Designing a helical minibinder against a carbohydrate kinase family protein

The chemical problem at this site was how to cover a patch of exposed leucines, methionines and proline while accommodating the glutamates at its rim and the polar backbone running through it. The target was a carbohydrate kinase family protein from the TACK group of archaea, and the binder was a 69-residue miniprotein. All structures and effects on binding described here were computed, and none was tested experimentally.

Target sequence: MSERIIFIGHTSIDKVKNIYGEREQPGGAALYSSIAAKTLYDNVGLISAIGKDYKYKHIFNIFKNKIIKEVRVPSTYFEIYYDEKWNAKYTKARIGAGRYVKAEIIPTHWMTRKNVFHISPMTPSKVERIIDRIRKYTPKSMISVNSWSGYMKDGKQRKHLMNIMKKVDLMVLNETEAKLLAKTDSLTQAMNLLKCKMLVVTLGSLGALIKMNDEIMMVPALTSMELKIMDTTGAGDSWCGAFLAAYKLTGEIAKAIITASLIATIKCTGWGFEELIKLRFQSADDVVKHILKIKERDKQKRLTEYFKRAI

Starting binder sequence: SKEKLRELIKEQLRKVAEVKGLNYDDLFNRVKDFHNYIVDNSDELSEIEIVFYQQKLFDMALQYHKEQQ

In silico complex, binder last:
């Protein structure tokens, strides 16, 4: 049987406010990552937790392999505000049921060398314990992590993140996170100080930097990725899921980065993961074709809205 | 557009220079002819081909840095 890609982390109820309005929607870093991976790779697993108040359970039906612990406390909940430049501010954060996503809920028969694990942002001390358990049962499985700037401002949790980097195969950060984690305003210093088997630093529309074997290279983004942004919630998490799926399919890091950037872009053209949840691609070329369709659709919408205002 | 592509590639080169601690003008001057080739021929290239040539341009810039060490 082909390998599973297993995503571990939060599933949430999000209240998102941006320049287009506000809405309540399903979210959570592990849900975004797993749905993004599912667009390219069928054998995706999800390990998470919800409260009795979770009203989006139907979403989990897309996963054949899942452990969704239902607990008596409320679900993980985030209120997220975006300004006109898409800078995020978390105005409320309740971890709730997410506290129950821990090492003990991972079935031991899933901890095998055939499986890839991605651990989404959670308290770094807990993430480190999950990594240690996986390494105990299957020392050579690929483990991937991403994180969140909030954990990098707490000295204790930052130390756990630095330890995590030494224990995993892949760490994915954006430029701001790399600088915060390394305690520097210099990207040069951050790239030198951060030690991981593979470090990816995403640069938004410019592409991504990869550090592997002390060599740095840059993978550029496609120039035609100017699409209307509706909601950037989960873009980085979607990037991670898509990268792992594309790398599994192609064995090529540069292709995986390009594909991940495309999937993350598609995610951002609608609210939440609405633009991803039903998509299934056979190849990276199919993703490019889909992007071109969205681009033509958005061009027509902008022309229509322009003429409405002119009248 | 050719203008948007030209400025995007320059921004990407500035990021490369920043990451490697290099002088941007020196890097750009080494790859200037290839940069101009990519932009001038962009109407005849697919999106994937443009990315392929961009990667080659950045490899050239990074190789120049290695040769100066």
């Amino acid at each position: 049987m082909s390998e599973r890609i297993i995503f571990i982390g939060h599933t949430s109820i999000d209240k998102v406010k941006n320049i287009y309005g506000e809405r309540e929607q399903p979210g959570g870093a592990a849900l975004y990552s797993s749905i993004a991976a599912k667009t390219l790779y069928d054998n995706v697993g999800l390990i998470s937790a919800i409260g009795k108040d979770y009203k989006y359970k139907h979403i989990f039906n897309i996963f054949k392999n899942k452990i969704i612990k239902e607990v008596r406390v409320p679900s993980t909940y985030f209120e997220i505000y975006y300004d006109e430049k898409w800078n995020a501010k978390y105005t409320k954060a309740r971890i709730g049921a997410g506290r129950y996503v821990k090492a003990e809920i991972i079935p031991t028969h899933w901890m095998t060398r055939k499986n890839v694990f991605h651990i989404s942002p959670m308290t770094p001390s807990k993430v480190e314990r999950i990594i240690d358990r996986i390494r105990k049962y299957t020392p050579k499985s690929m483990i991937s992590v991403n994180s969140w700037s909030g954990y990098m401002k707490d000295g204790k949790q930052r130390k756990h993140l630095m330890n995590i980097m030494k224990k995993v195969d892949l760490m994915v950060l954006n430029e701001t996170e790399a600088k915060l984690l390394a305690k520097t305003d210099s990207l040069t210093q951050a790239m030198n100080l951060l030690k991981c088997k593979m470090l990816v630093v995403t640069l938004g529309s410019l592409g991504a930097l990869i550090k592997m074997n002390d060599e740095i290279m840059m993978v550029p983004a496609l120039t035609s990725m100017e699409l209307k942004i509706m909601d950037t919630t989960g873009a980085g998490d979607s990037w991670c899921g898509a990268f792992l799926a594309a790398y599994k399919l192609t064995g090529e890091i540069a292709k995986a980065i390009i594909t991940a950037s495309l999937i993350a872009t598609i995610k951002c053209t609608g609210w939440g993961f609405e633009e991803l949840i039903k998509l299934r691609f056979q190849s990276a070329d199919d993703v490019v074709k889909h992007i071109l369709k969205i681009k033509e659709r958005d061009k027509q919408k902008r022309l229509t809205e322009y003429f409405k205002r002119a009248i | 557009s050719k203008e948007k592509l030209r400025e995007l590639i320059k921004e990407q080169l500035r990021k490369v220079a920043e990451v490697k601690g290099l002088n941007y003008d020196d890097l750009f001057n080494r790859v200037k002819d290839f940069h101009n080739y990519i932009v001038d021929n962009s109407d005849e290239l697919s999106e994937i081909e443009i990315v392929f040539y961009q990667q080659k341009l950045f490899d050239m810039a990074l190789q120049y840095h290695k040769e100066q060490q």

In the starting model, binder helix 1 ran from the target loop at T223 and E226, across L206 and M218, to L187. Binder helix 3 lay along target P220 and L222. Each variant was compared with the parent sequence, meaning the best design up to that point.

1. The binder was altered by L8->E, and its predicted grip on the target loosened. Binder L8, in helix 1, had rested against target T223, but the variant could not be placed on the target with confidence. A carboxylate is costly to shield from water, which may have made it a poor fit here.

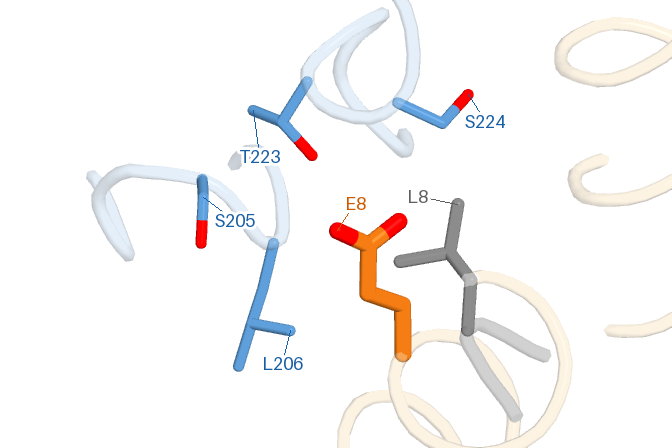
L8->E near target S205, L206, T223 and S224, with the old side chain in gray, the new one in orange and target residues in blue. Dashes in these pictures mark polar contacts in a single prediction; the discussion ignores those that don't recur across predictions.

2. E47->Q and Q54->L, applied together in helix 3, yielded a looser predicted binder. Binder E47 had hydrogen-bonded to target S224, and binder Q54 had lain against target P220. The pair removed a charge at one position and a polar amide at the other. With no reliable model of the complex, neither substitution could be singled out.

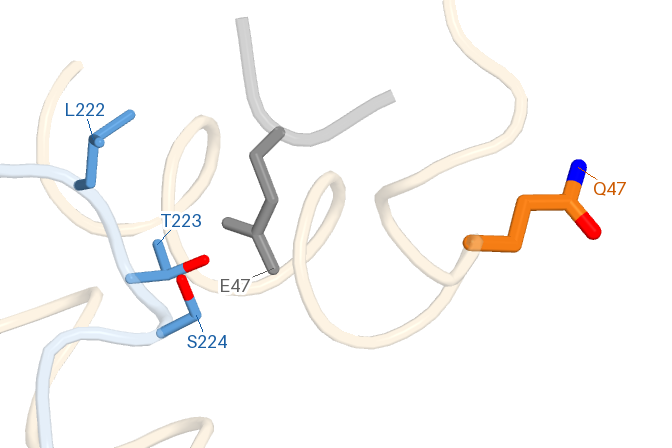
E47->Q near target L222, T223 and S224, with the variant laid onto the earlier design's pose.

3. When E18->K was put into helix 1, predicted affinity fell. Binder E18 had sat close to the like charge of target E175 and made a backbone-mediated hydrogen bond with target T188. Reversing the charge might have relieved that repulsion, yet no dependable binding mode emerged. The known contacts did not explain the loss.

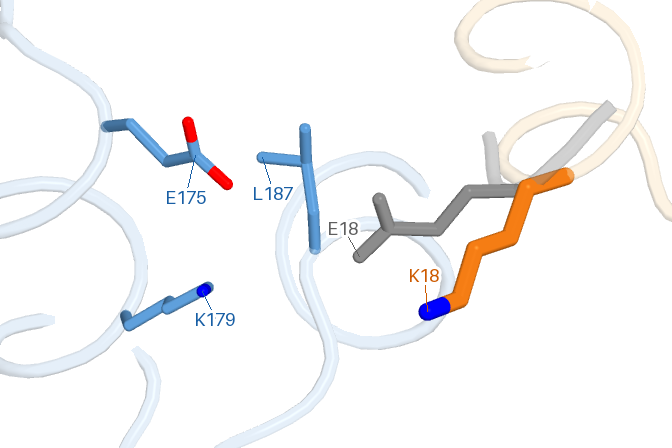
E18->K near target E175, K179 and L187.

4. The binder's last residue was altered by Q69->R, leaving its modelled grip about as it was. Neither side chain made a lasting contact with the target, so the added charge presumably faced solvent. The contact between binder L8 and target T223 dropped out without evident cost, and the parent sequence was kept.

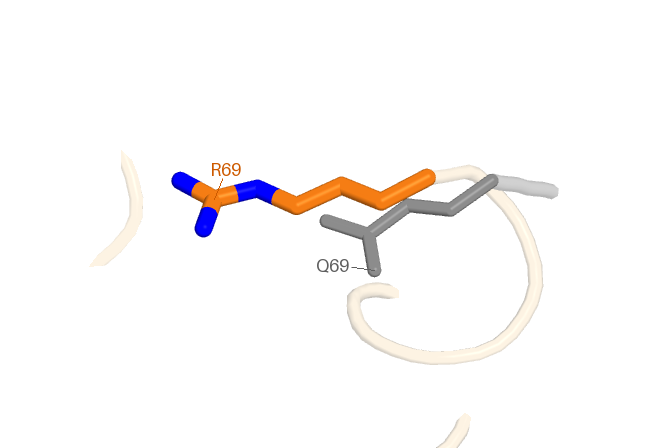
Q69->R, with no target residue close enough to be drawn.

5. K4->Y, near the start of helix 1, yielded a binder predicted to be roughly equivalent to the parent sequence. The lysine's salt bridge to target E226 gave way to tyrosine packing against the same residue, and binder E47 picked up a contact with target L222. Exposed ion pairs often contribute little because water competes for both charges. The substitution was not retained.

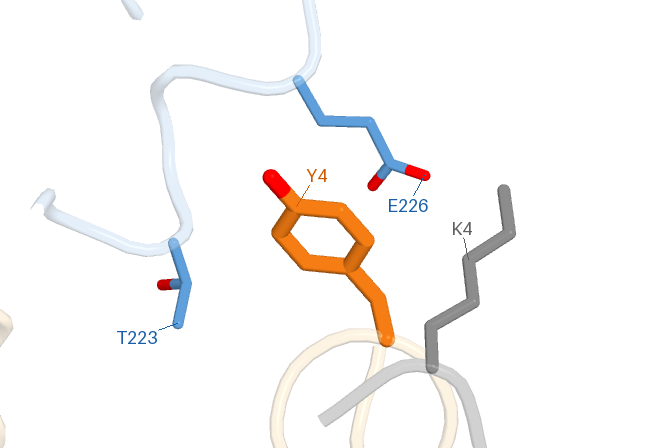
K4->Y near target T223 and E226.

6. With K4->N and E47->L in the binder, predicted affinity held. Binder N4 made no persistent contact, while L47 exchanged the hydrogen bond to target S224 for packing against target M225. Binder Q55 also gained a contact with target V219. Both original polar interactions therefore seemed replaceable, although the parent sequence stayed in place.

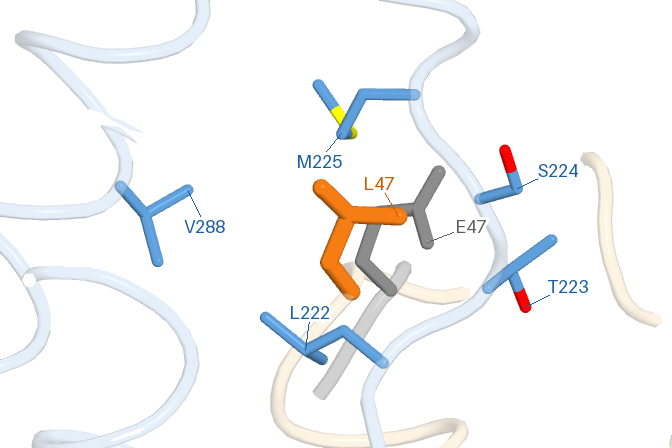
E47->L near target L222, T223, S224, M225 and V288.

7. Helix 3 was altered by F58->S, and the computed grip weakened. Binder F58 had covered target P220, a favorable pairing of an aromatic face with a proline ring. The serine variant had no well-defined position on the target, probably because so small and polar a side chain could not replace that surface.

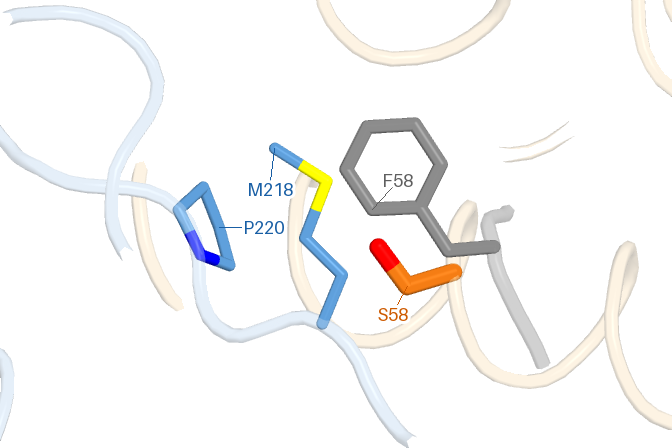
F58->S near target M218 and P220.

8. V16->L and V51->F together yielded a binder expected to hold the target more loosely. Binder V16, in helix 1, had touched target M218, and binder V51, in helix 3, had touched target L222. Both substitutions kept the hydrophobic character but added bulk, and the modelled complex became uncertain. Crowding at either position was a plausible cause.

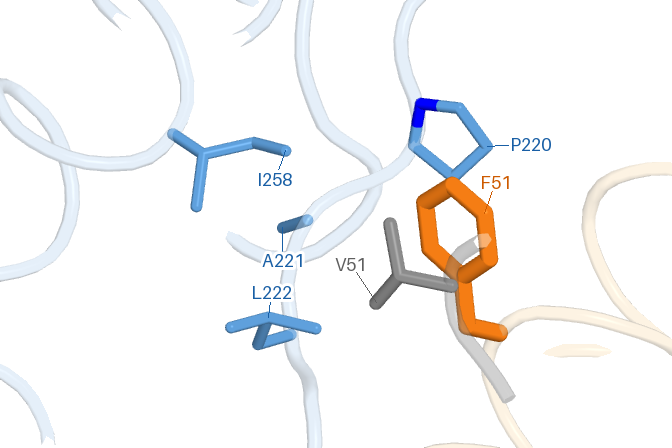
V51->F near target P220, A221, L222 and I258.

9. When L8->A and Q55->D were introduced, predicted affinity dropped. The first shortened the binder side chain that had met target T223. The second put a carboxylate where the binder's glutamine had lain against target P220. Lost packing or a poorly solvated charge could each have been responsible, but there was no trustworthy arrangement to inspect.

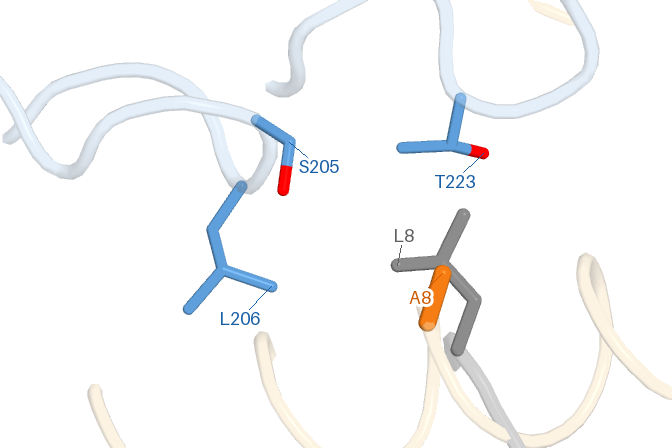
L8->A near target S205, L206 and T223.

10. The binder was altered by E11->R and L62->Y, and its predicted grip tightened greatly. Binder E11, in helix 1, had only grazed target L206, whereas arginine lay against it, as its long aliphatic stem allows. Binder L62, in helix 3, had scarcely reached target I216 and M217, whereas tyrosine packed against M217 and hydrogen-bonded to the backbone of target M218. Elsewhere, binder L8 gained target L206 and binder K20 bonded to the backbone of target I216, while the salt bridge from binder K66 to target E215 was lost. Two marginal positions had become real contacts, which probably explained the gain, though their shares could not be separated. This variant became the parent sequence.

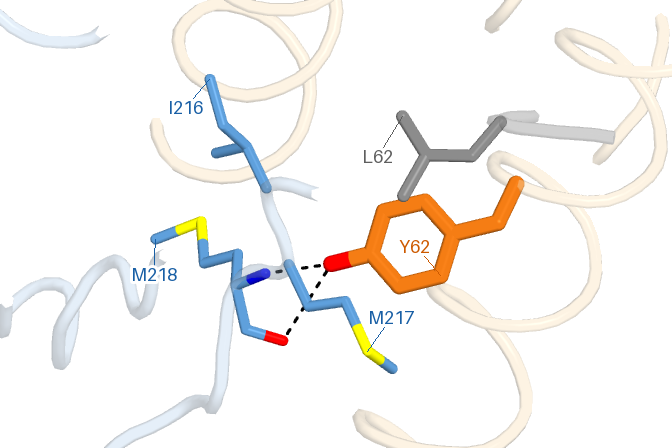
L62->Y near target I216, M217 and M218.

11. K20->Y, in helix 1, yielded a tighter predicted binder. The tyrosine preserved the lysine's hydrogen bond to the backbone of target I216 and also packed against that residue. Binder Y62 meanwhile traded its bond to the target M218 backbone for hydrogen bonding and packing with target E215. Tyrosine plausibly suited this strand because it offered both a polar group and a broad nonpolar face. The substitution was carried forward.

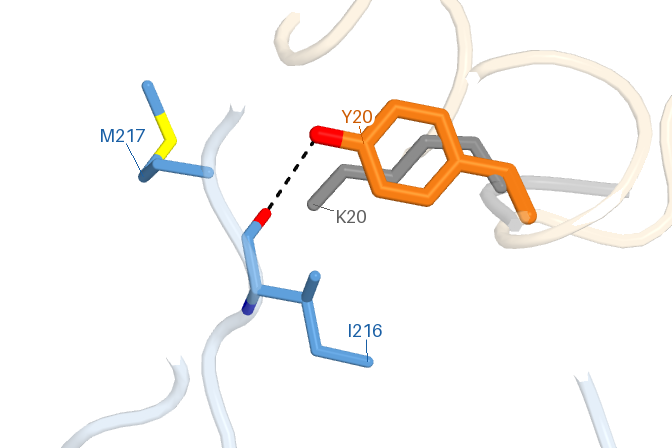
K20->Y near target I216 and M217.

12. When E18->L and Q54->D were put into the binder, predicted affinity fell sharply. Binder L18 kept the backbone-mediated bond with target T188 and removed the like-charge pairing with target E175, while binder D54 still touched target P220. Binder Q55 gained target I258 but lost a hydrogen bond to the target M218 backbone. Packing of binder L8 on target L206 and of binder Y62 on target E215 also disappeared. A carboxylate beside the proline may have unsettled the interface, but the leucine could not be excluded as the cause.

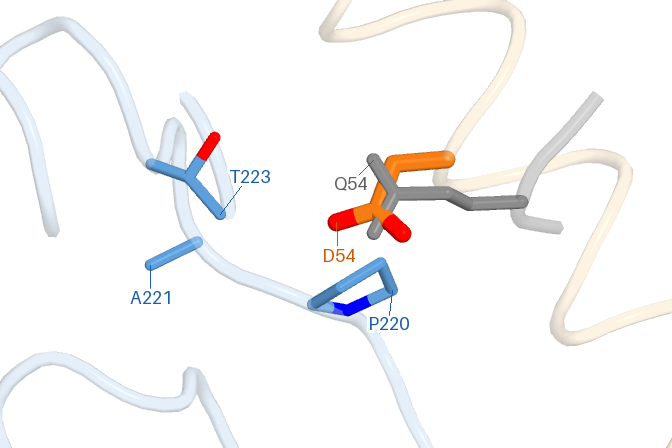
Q54->D near target P220, A221 and T223.

13. Helix 3 was altered by V51->L, and the modelled grip stayed much the same. The valine had touched target L222 and I258, and the leucine added target P220 and A221. There was evidently room for a slightly larger aliphatic group, but the extra contact brought no clear benefit, and valine was kept.

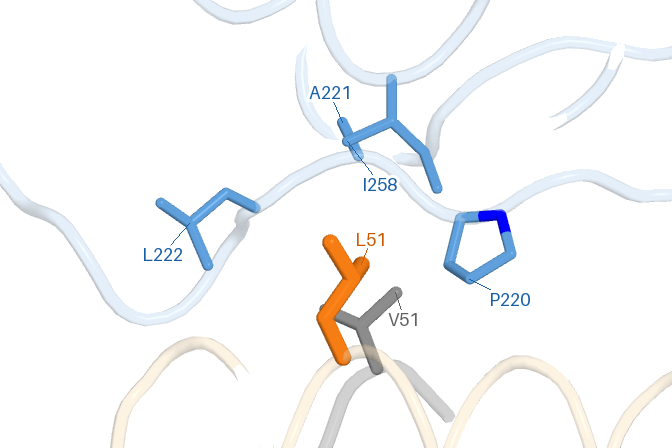
V51->L near target P220, A221, L222 and I258.

14. D59->V and Y62->I, both in helix 3, yielded a far looser predicted binder. Binder D59 had only brushed target M217, while binder Y62 had packed against target M217 and E215 and hydrogen-bonded to the latter. Neither replacement maintained a contact. Losing the tyrosine's reach and hydroxyl was the likelier cause, although it was not tested alone.

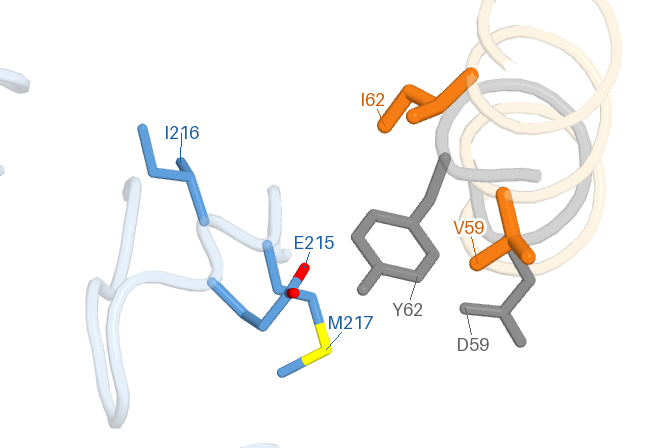
Y62->I and D59->V near target E215, I216 and M217.

15. With Q55->R in helix 3, computed affinity was essentially unchanged. The arginine gave up the glutamine's hydrogen bond to the target M218 backbone, stayed against target P220 and reached target A254. Binder E18 also no longer sat close to target E175. These gains and losses may have offset one another, and the parent sequence was retained.

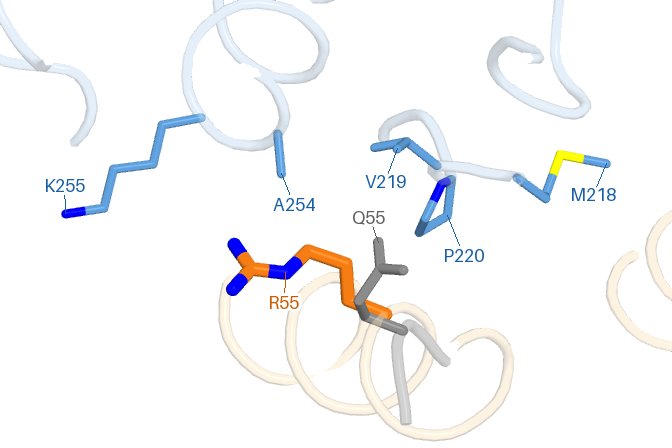
Q55->R near target M218, V219, P220, A254 and K255.

16. Helix 1 was altered by L8->H and V19->A, and the predicted grip tightened. The histidine kept the leucine's contacts with target L206 and T223 and added target S205. The alanine touched target L209, where the valine had touched target L187 and I216. Binder K15 exchanged packing on target L187 for target E175 and L203, and binder E18 settled against L187. The smaller residue may have let the helix reseat, and the imidazole may have suited its partly polar surroundings, but neither effect was isolated. Both substitutions were kept.

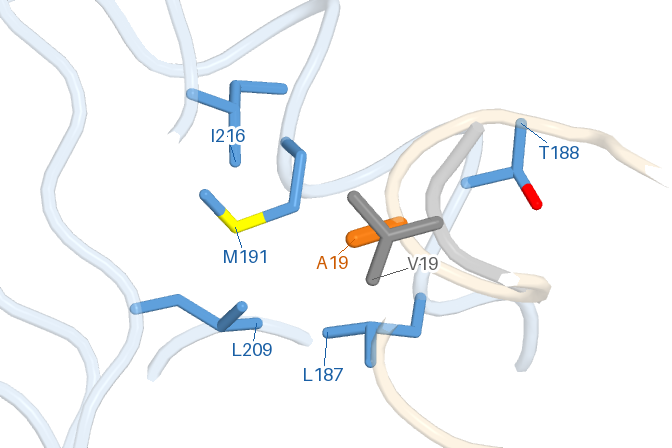
V19->A near target L187, T188, M191, L209 and I216.

The best design was variant 16, which carried L8->H, E11->R, V19->A, K20->Y and L62->Y. It was predicted to bind far better than the starting sequence, with a confidently modelled interface.

Final binder sequence: SKEKLREHIKRQLRKVAEAYGLNYDDLFNRVKDFHNYIVDNSDELSEIEIVFYQQKLFDMAYQYHKEQQ

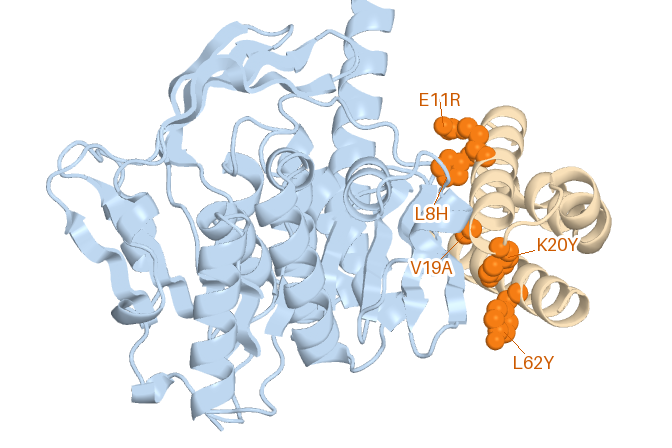
The final complex, with the target in pale blue, the binder in pale orange and side chains that differ from the start as orange spheres.

For this target, the predictions favored side chains that combined packing surface with hydrogen bonding along the strand from E215 to M218, as the binder's tyrosines at 20 and 62 did. They also favored an aromatic binder residue at 58, over target M218 and P220. Around target L206, the best design used binder H8, R11, Q12 and K15, all polar but large enough to pack. It kept small hydrophobic residues at binder positions 16 and 19, and either valine or leucine served at 51. Binder positions 4, 47 and 69 were more forgiving, and 55 accepted arginine as well as glutamine.

The predictions argued against glutamate at binder position 8, serine at 58 and lysine at 18, despite the neighboring target E175. On the less certain evidence of paired substitutions, they also disfavored aspartate at 54 or 55 beside target P220, added bulk at 16 and 51 together, and giving up the tyrosine at 62.